# Fitting a nanobody to a DUF4375 domain-containing protein

How can a binder cover exposed hydrocarbon while also satisfying the polar and charged groups beside it? The largely helical site on this DUF4375 domain-containing protein poses that problem, mixing leucines and isoleucines with hydroxyls, amides and carboxylates. All structures and outcomes here are model predictions, and none comes from an experiment.

Target sequence: MNEQSAIQFLSTVRKPLLTLHKAILDHERAGYEREFGPVTPAAFLQVLINGSGFRWLTPFSTIIANVDETLDAKDASPDDRIGAAEGVAALFSGEESAEFYERYQALLQASPEILHLHGTVVPLLNALKN

Starting nanobody: EVQLVESGGGLVQPGGSLRLSCAASGFSSAAYLDSWVRQAPGKGLEWVATILQIINLIDYVDSVKGRFTISRDNAKKSLYLQMNSLRAEDTAVYYCAKRPFGSSEPKYRGQGTLVTVSS

Backbone model:
Amino acid sequence: MNEQSAIQFLSTVRKPLLTLHKAILDHERAGYEREFGPVTPAAFLQVLINGSGFRWLTPFSTIIANVDETLDAKDASPDDRIGAAEGVAALFSGEESAEFYERYQALLQASPEILHLHGTVVPLLNALKN
Amino acid sequence: EVQLVESGGGLVQPGGSLRLSCAASGFSSAAYLDSWVRQAPGKGLEWVATILQIINLIDYVDSVKGRFTISRDNAKKSLYLQMNSLRAEDTAVYYCAKRPFGSSEPKYRGQGTLVTVSS
């Protein structure tokens, strides 16, 4: 993979990743409310921040933030850009976090919306391999 | 590397208002948790407010609810804290912080801006 391929990948994957992350968080809120009853937005924010049951999302949020920073940084090196692209691929392959991968696979089974959004990311990941 | 710079602190009388700004050089991500924390003289850090932009969740410490408002401007890559009805106990150095969801430590923290509420 070269720097130009990494830049193109990062630029095109950014919005799908954000949309997917939002869909996962909305799904998790709905699941939380089914189990524990309705919560205010403020209460749910505290559950996300303090709850051990949501730590599995940390690798995803970290990768999205790194993509944003690498795209916005004027002095990002070729290694930074290639590393960010490889980090996204590692997240979805399960190399970054086995716990994220297992929970994400369960979401693909549980949510037609998340499965559809995953389908917008897969072609971009496959193109990166070339 | 990205730097956070707080501004807008100063001396204000009780009941007054200030607007704090936190400018991030060169980046913005909706996936971060953006927070304000403060440290009063001789005390530890106290969490004040957090926003998770990606799903529009906001919360405040009870002592500032109804008086303070956290907001973001994505175009300006800035975080704000509007502080109204200021009280002496709000006197502190105010810091902004950004961290990825689920992280216990901020990736970025500014150097702070002093707010003094005194007659």

Numbering is sequential along each chain and follows no antibody scheme. Edits are made in the binder, whose variable loops are CDR1, CDR2 and CDR3. Each step is compared with the baseline, the best design so far.

## Step 1

Q: What does Y32K do in CDR1?

A: It is computed to be strongly unfavorable. In the baseline, binder Tyr32 rests against target Ala65 and hydrogen-bonds to target Glu69. Lysine might seem a natural partner for glutamate, but the variant has no reliable predicted pose. Positive charge apparently cannot replace the ring and its hydroxyl.

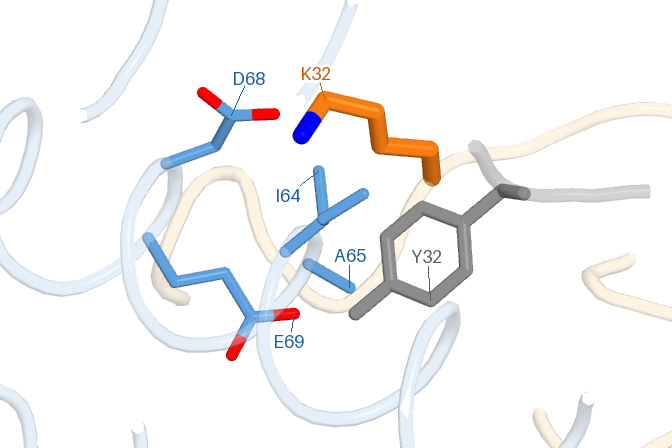
Y32K is overlaid on the baseline pose, with the old side chain gray, the new one orange, and target Ile64, Ala65, Asp68 and Glu69 blue. The close-ups each come from a single predicted structure, whose polar contacts are dashed; the discussion ignores those that don't recur across predictions.

## Step 2

Q: How do Y32E, D59L, F101Y and G102E fare across the three loops?

A: The set is computed to be strongly unfavorable. Binder Leu59, Tyr101 and Glu102 find new contacts, including hydrogen bonds from the latter two to target His21 and Thr58. However, position 32 loses its hydrogen bond to target Glu69, and position 59 its bond to target Gln46. Those losses may dominate, although no edit is isolated.

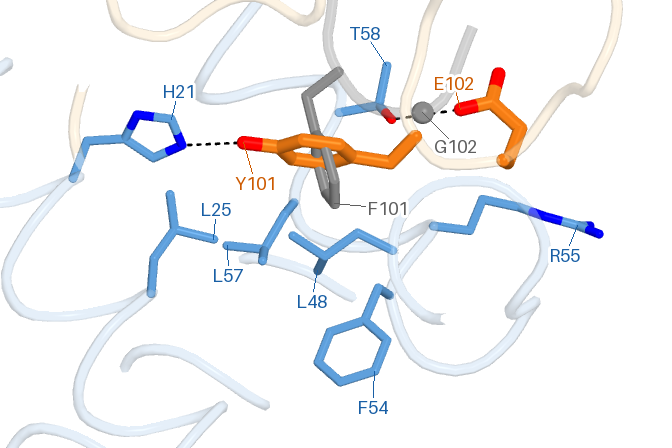
F101Y and G102E appear with target His21, Leu48, Arg55 and Thr58.

## Step 3

Q: What follows from F101L in CDR3?

A: This edit is computed to be favorable and joins the baseline. Like phenylalanine, binder Leu101 contacts target Leu48 and Leu57 and makes a backbone hydrogen bond to target Thr58. It gives up target Phe54, so added contact cannot explain the gain. The smaller side chain may fit more easily among the leucines.

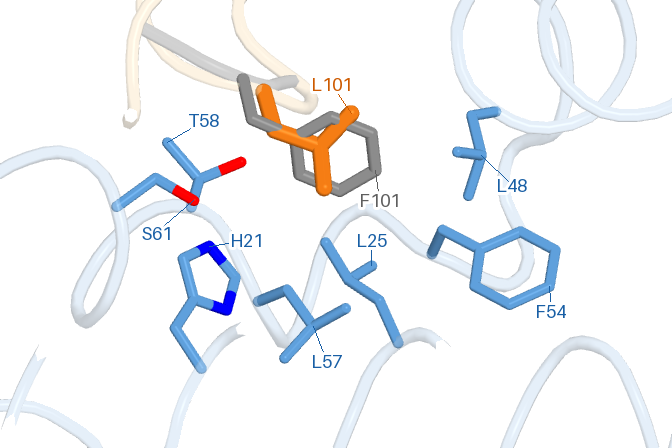
F101L is shown among target Leu48, Phe54, Leu57 and Thr58.

## Step 4

Q: What happens with S29A in CDR1 plus L57I and D59E in CDR2?

A: Together they are computed to be strongly unfavorable. Binder Ala29 lacks the hydroxyl that bonds to target Asp68, and the longer Glu59 misses the bond to target Gln46. Binder Ile57 loses target Phe44, although binder Ile55 picks it up. Even conservative edits can evidently upset precise geometry.

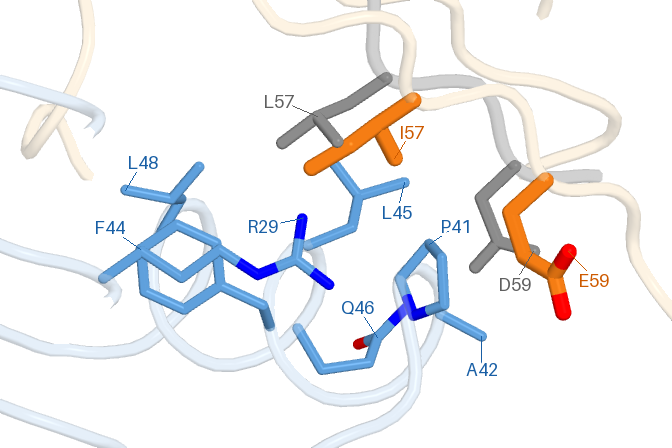
L57I and D59E appear with target Pro41, Phe44, Leu45 and Gln46.

## Step 5

Q: How does S103Q in CDR3 compare?

A: It is computed to be neutral, and the baseline stands. Binder Ser103 only grazes target Thr58, whereas glutamine lies against it. The extra contact brings no clear predicted benefit.

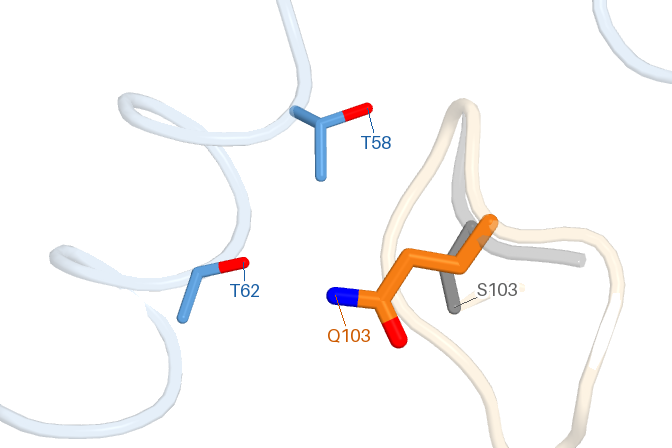
S103Q is shown with target Thr58 and Thr62.

## Step 6

Q: What results from L57P in CDR2 with R99M, L101T and K107Y in CDR3?

A: The combination is computed to be strongly unfavorable, and the variant cannot be placed reliably. In the baseline, binder Leu57 and Leu101 cover hydrophobic surface, binder Arg99 brushes target Ile49, and binder Lys107 forms a salt bridge with target Glu69. Proline may distort the backbone and tyrosine removes a charge, but the causes cannot be separated.

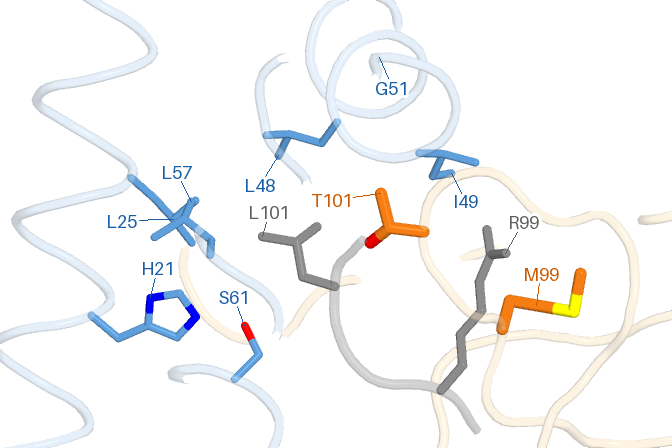
L101T and R99M are overlaid on the baseline pose near target Leu48, Ile49 and Leu57.

## Step 7

Q: What about Y32N and L33K in CDR1 with Y108R in CDR3?

A: They are computed to be unfavorable. Replacing both binder tyrosines removes their packing and hydrogen bonds with target Glu69, and binder Arg108 finds no lasting partner. Binder Lys33 only skims target Ile49, a nonpolar residue that probably prefers leucine.

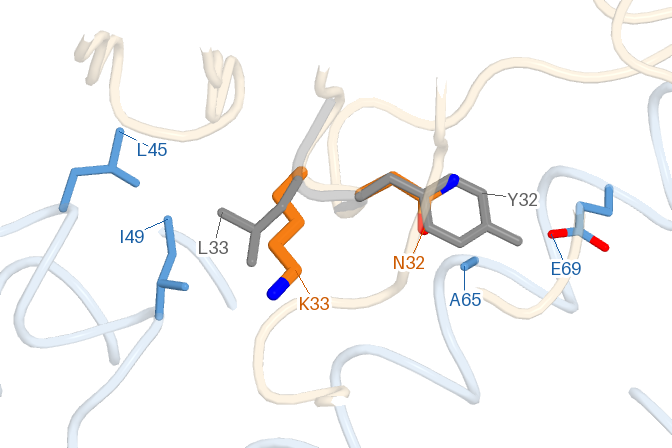
Y32N and L33K appear with target Leu45, Ile49, Ala65 and Glu69.

## Step 8

Q: What is the effect of D59F alone in CDR2?

A: The effect is computed to be strongly unfavorable. Binder Asp59 sits against target Ala42 and hydrogen-bonds to target Gln46. Phenylalanine lies against target Leu45 and Gln46 but cannot make that bond, which suggests that a well-placed acceptor matters more here than nonpolar bulk.

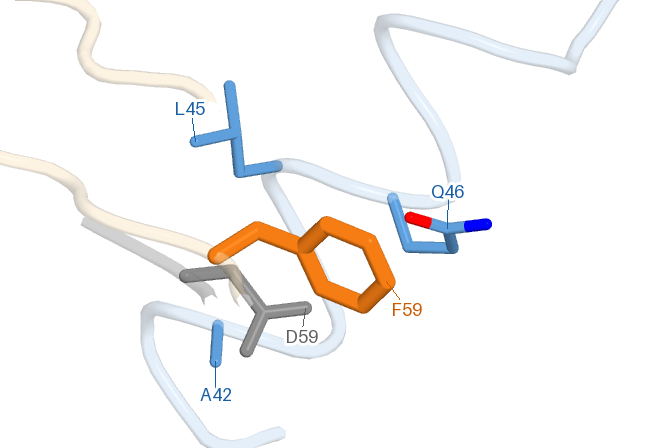
D59F is shown with target Ala42, Leu45 and Gln46.

## Step 9

Q: How does L101T fare by itself in CDR3?

A: On this baseline it is computed to be strongly unfavorable, and no dependable pose emerges. Threonine is shorter and more polar than leucine, so it may fail to reach target Leu48 and Leu57, a loss this design seems unable to absorb.

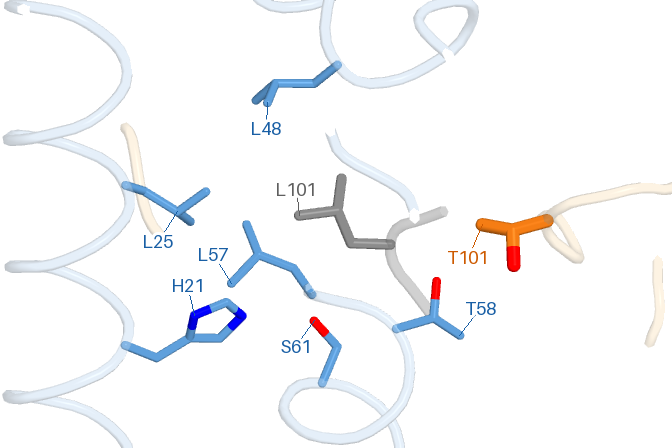
L101T is overlaid on the baseline pose beside target Leu48, Leu57 and Thr58.

## Step 10

Q: What does I54Y do in CDR2?

A: It is computed to be unfavorable. Binder Ile54 fits against target Leu18, His21 and Lys22. Tyrosine keeps the lysine contact and hydrogen-bonds to the histidine, but leaves the leucine. Elsewhere, binder Leu33 loses target Ile49, while binder Leu101 gains a backbone bond to target Ser61. The new bonds seem not to repay the lost packing.

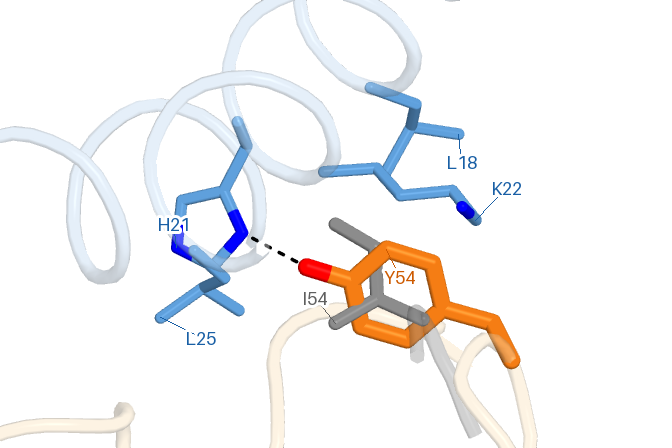
I54Y appears with target Leu18, His21, Lys22 and Leu25.

## Step 11

Q: How do A30L and A31T in CDR1 combine with K107R in CDR3?

A: The trio is computed to be favorable and enters the baseline. Binder Leu30 settles against target Leu18, which alanine hardly reaches. Binder Thr31 keeps target Ile64, adds target His21 and Ser61, and hydrogen-bonds to that serine's backbone. Binder Arg107 retains the salt bridge to target Glu69 and also bonds to target Asn66. Any of these additions could contribute.

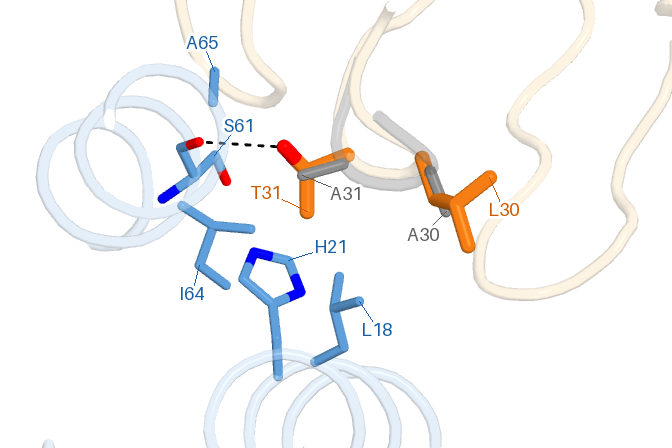
A31T and A30L are shown with target Leu18, His21, Ser61 and Ile64.

## Step 12

Q: What comes of I58W in CDR2 with P100S and L101S in CDR3?

A: This set is computed to be strongly unfavorable. Binder Trp58, like isoleucine, hardly meets the target. Binder Ser100 gains a hydrogen bond to target Thr62, but binder Ser101 keeps only its backbone bond, losing leucine's current contacts with target Leu25 and Leu57. Removing proline may also loosen the loop.

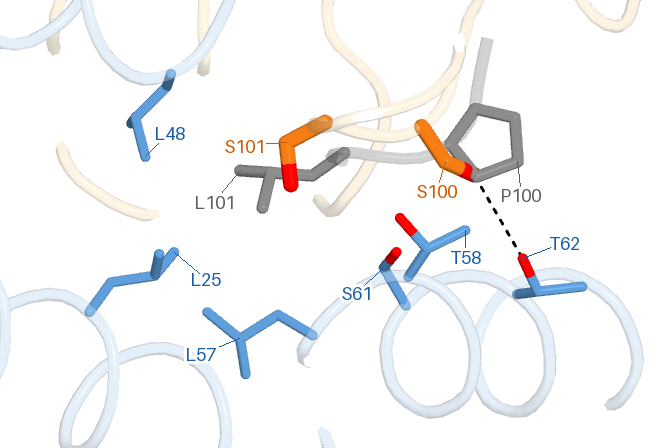
L101S and P100S appear with target Leu25, Leu57, Thr58 and Thr62.

## Step 13

Q: What if T50M and D59I in CDR2 accompany G102D and R107L in CDR3?

A: The result is computed to be strongly unfavorable, with no trustworthy pose. Nonpolar residues at binder positions 59 and 107 cannot reproduce the polar links to target Gln46, Asn66 and Glu69. Larger residues might also crowd target Leu45 and Ile49 beside binder Thr50, or target Thr58 beside binder Gly102.

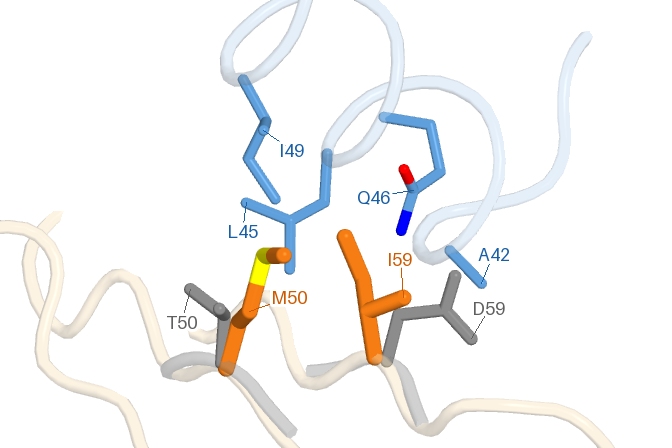
D59I and T50M are overlaid on the baseline pose near target Ala42, Leu45, Gln46 and Ile49.

## Step 14

Q: How do L30E, I55L, I58T and L101T fare across the three loops?

A: They are computed to be favorable, and all four join the baseline. Binder Leu55 keeps target Lys22 and Leu25 and adds target Phe44. Binder Glu30 largely releases target Leu18, and binder Thr58 stays peripheral. Binder Thr101 gives up leucine's packing, and its backbone bond moves from target Thr58 to Ser61. Meanwhile, binder Trp47 gains target Ile49 and binder Pro100 gains target Thr62.

The contrast with step 9 suggests that contacts added here or in step 11 make threonine tolerable. It does not show that threonine causes the gain.

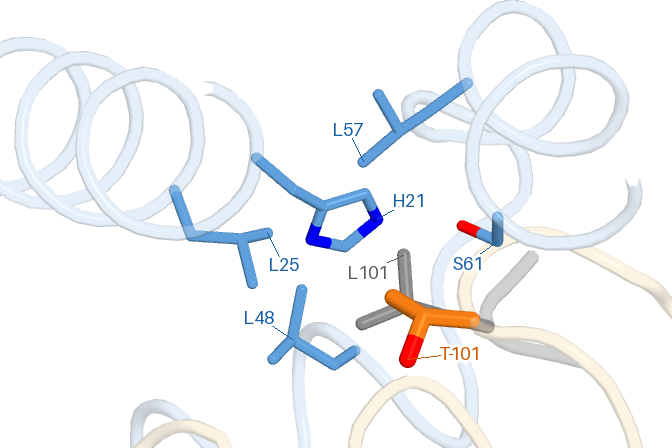
L101T is shown with target Leu25, Leu48, Leu57 and Ser61.

## Step 15

Q: What follows from T101D in CDR3?

A: It is computed to be strongly unfavorable. Binder Asp101 keeps the backbone bond to target Ser61 and adds hydrogen bonds to target His21 and Ser61. Stripping water from a carboxylate near the target's leucines probably costs more than those bonds return.

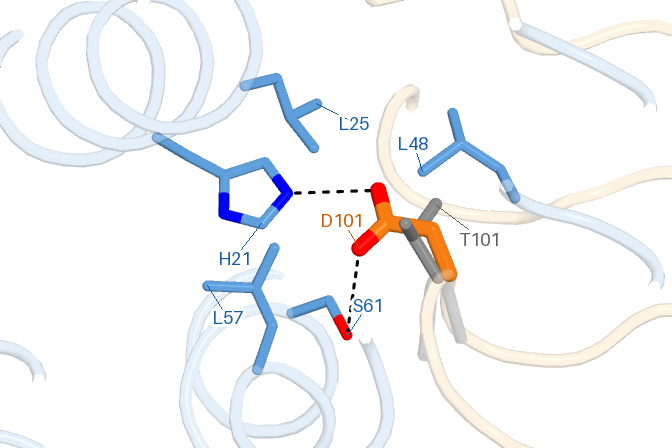
T101D appears with target His21, Leu25, Leu48, Leu57 and Ser61.

## Step 16

Q: What happens with I54L in CDR2 plus P100L, T101L and S104T in CDR3?

A: The set is computed to be neutral and is not kept. Binder Leu54 adds target Leu18, binder Leu100 matches proline's contacts, and binder Leu101 reaches target Leu25 and Leu48. Against this, binder Thr104 eases away from target Arg55, binder Thr31 loses target Ser61, and binder Leu52 loses target Leu45. The gains and losses plausibly cancel.

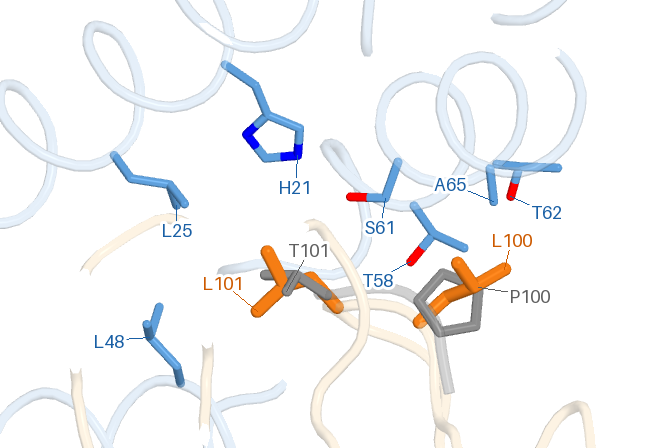
T101L and P100L are shown with target Leu25, Leu48, Ser61 and Thr62.

## What this target wants

The best design comes from step 14 and is computed to be strongly favorable relative to the start. It carries A30E, A31T, I55L, I58T, F101T and K107R, and its interface is predicted with confidence.

Final nanobody: EVQLVESGGGLVQPGGSLRLSCAASGFSSETYLDSWVRQAPGKGLEWVATILQILNLTDYVDSVKGRFTISRDNAKKSLYLQMNSLRAEDTAVYYCAKRPTGSSEPRYRGQGTLVTVSS

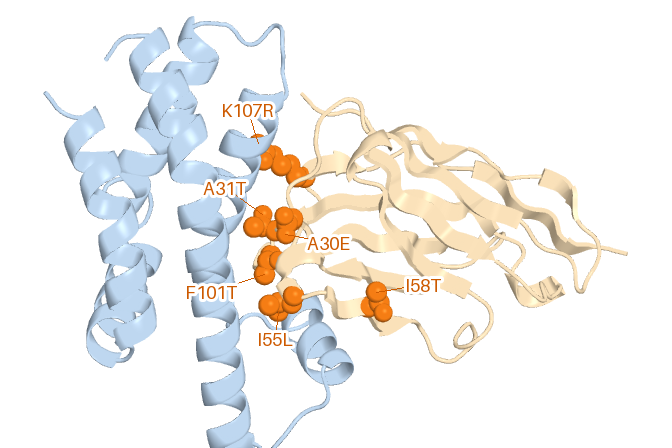
The final complex shows the target in pale blue and the binder in pale orange, with side chains that differ from the start as orange spheres.

Along the target's acidic stretch of Asp68, Glu69 and Asp72, the predictions favor hydrogen-bond donors and well-placed positive charge: binder Ser29, Tyr32, Tyr108 and framework Lys77, with Arg107 reaching nearby target Asn66. They also favor binder Thr31 against target Ser61 and binder Asp59 against target Gln46. Support is most direct for Tyr32 and Asp59, since each is also replaced alone.

Over target Leu25, Phe44, Leu45 and Ile49, the favored design places aliphatic side chains at binder positions 33, 52, 55 and 57, with binder Ile54 against target His21 and Lys22. Binder position 101 suits a modest, uncharged residue whose backbone bonds to target Thr58 or Ser61. Leucine serves, while threonine does so only alongside other edits.

The predictions argue against lysine at binder position 32, tyrosine at 54, aspartate at 101 and every tested replacement of Asp59. In general, they favor new hydrogen bonds that preserve nearby packing and keep charge away from the target's leucines.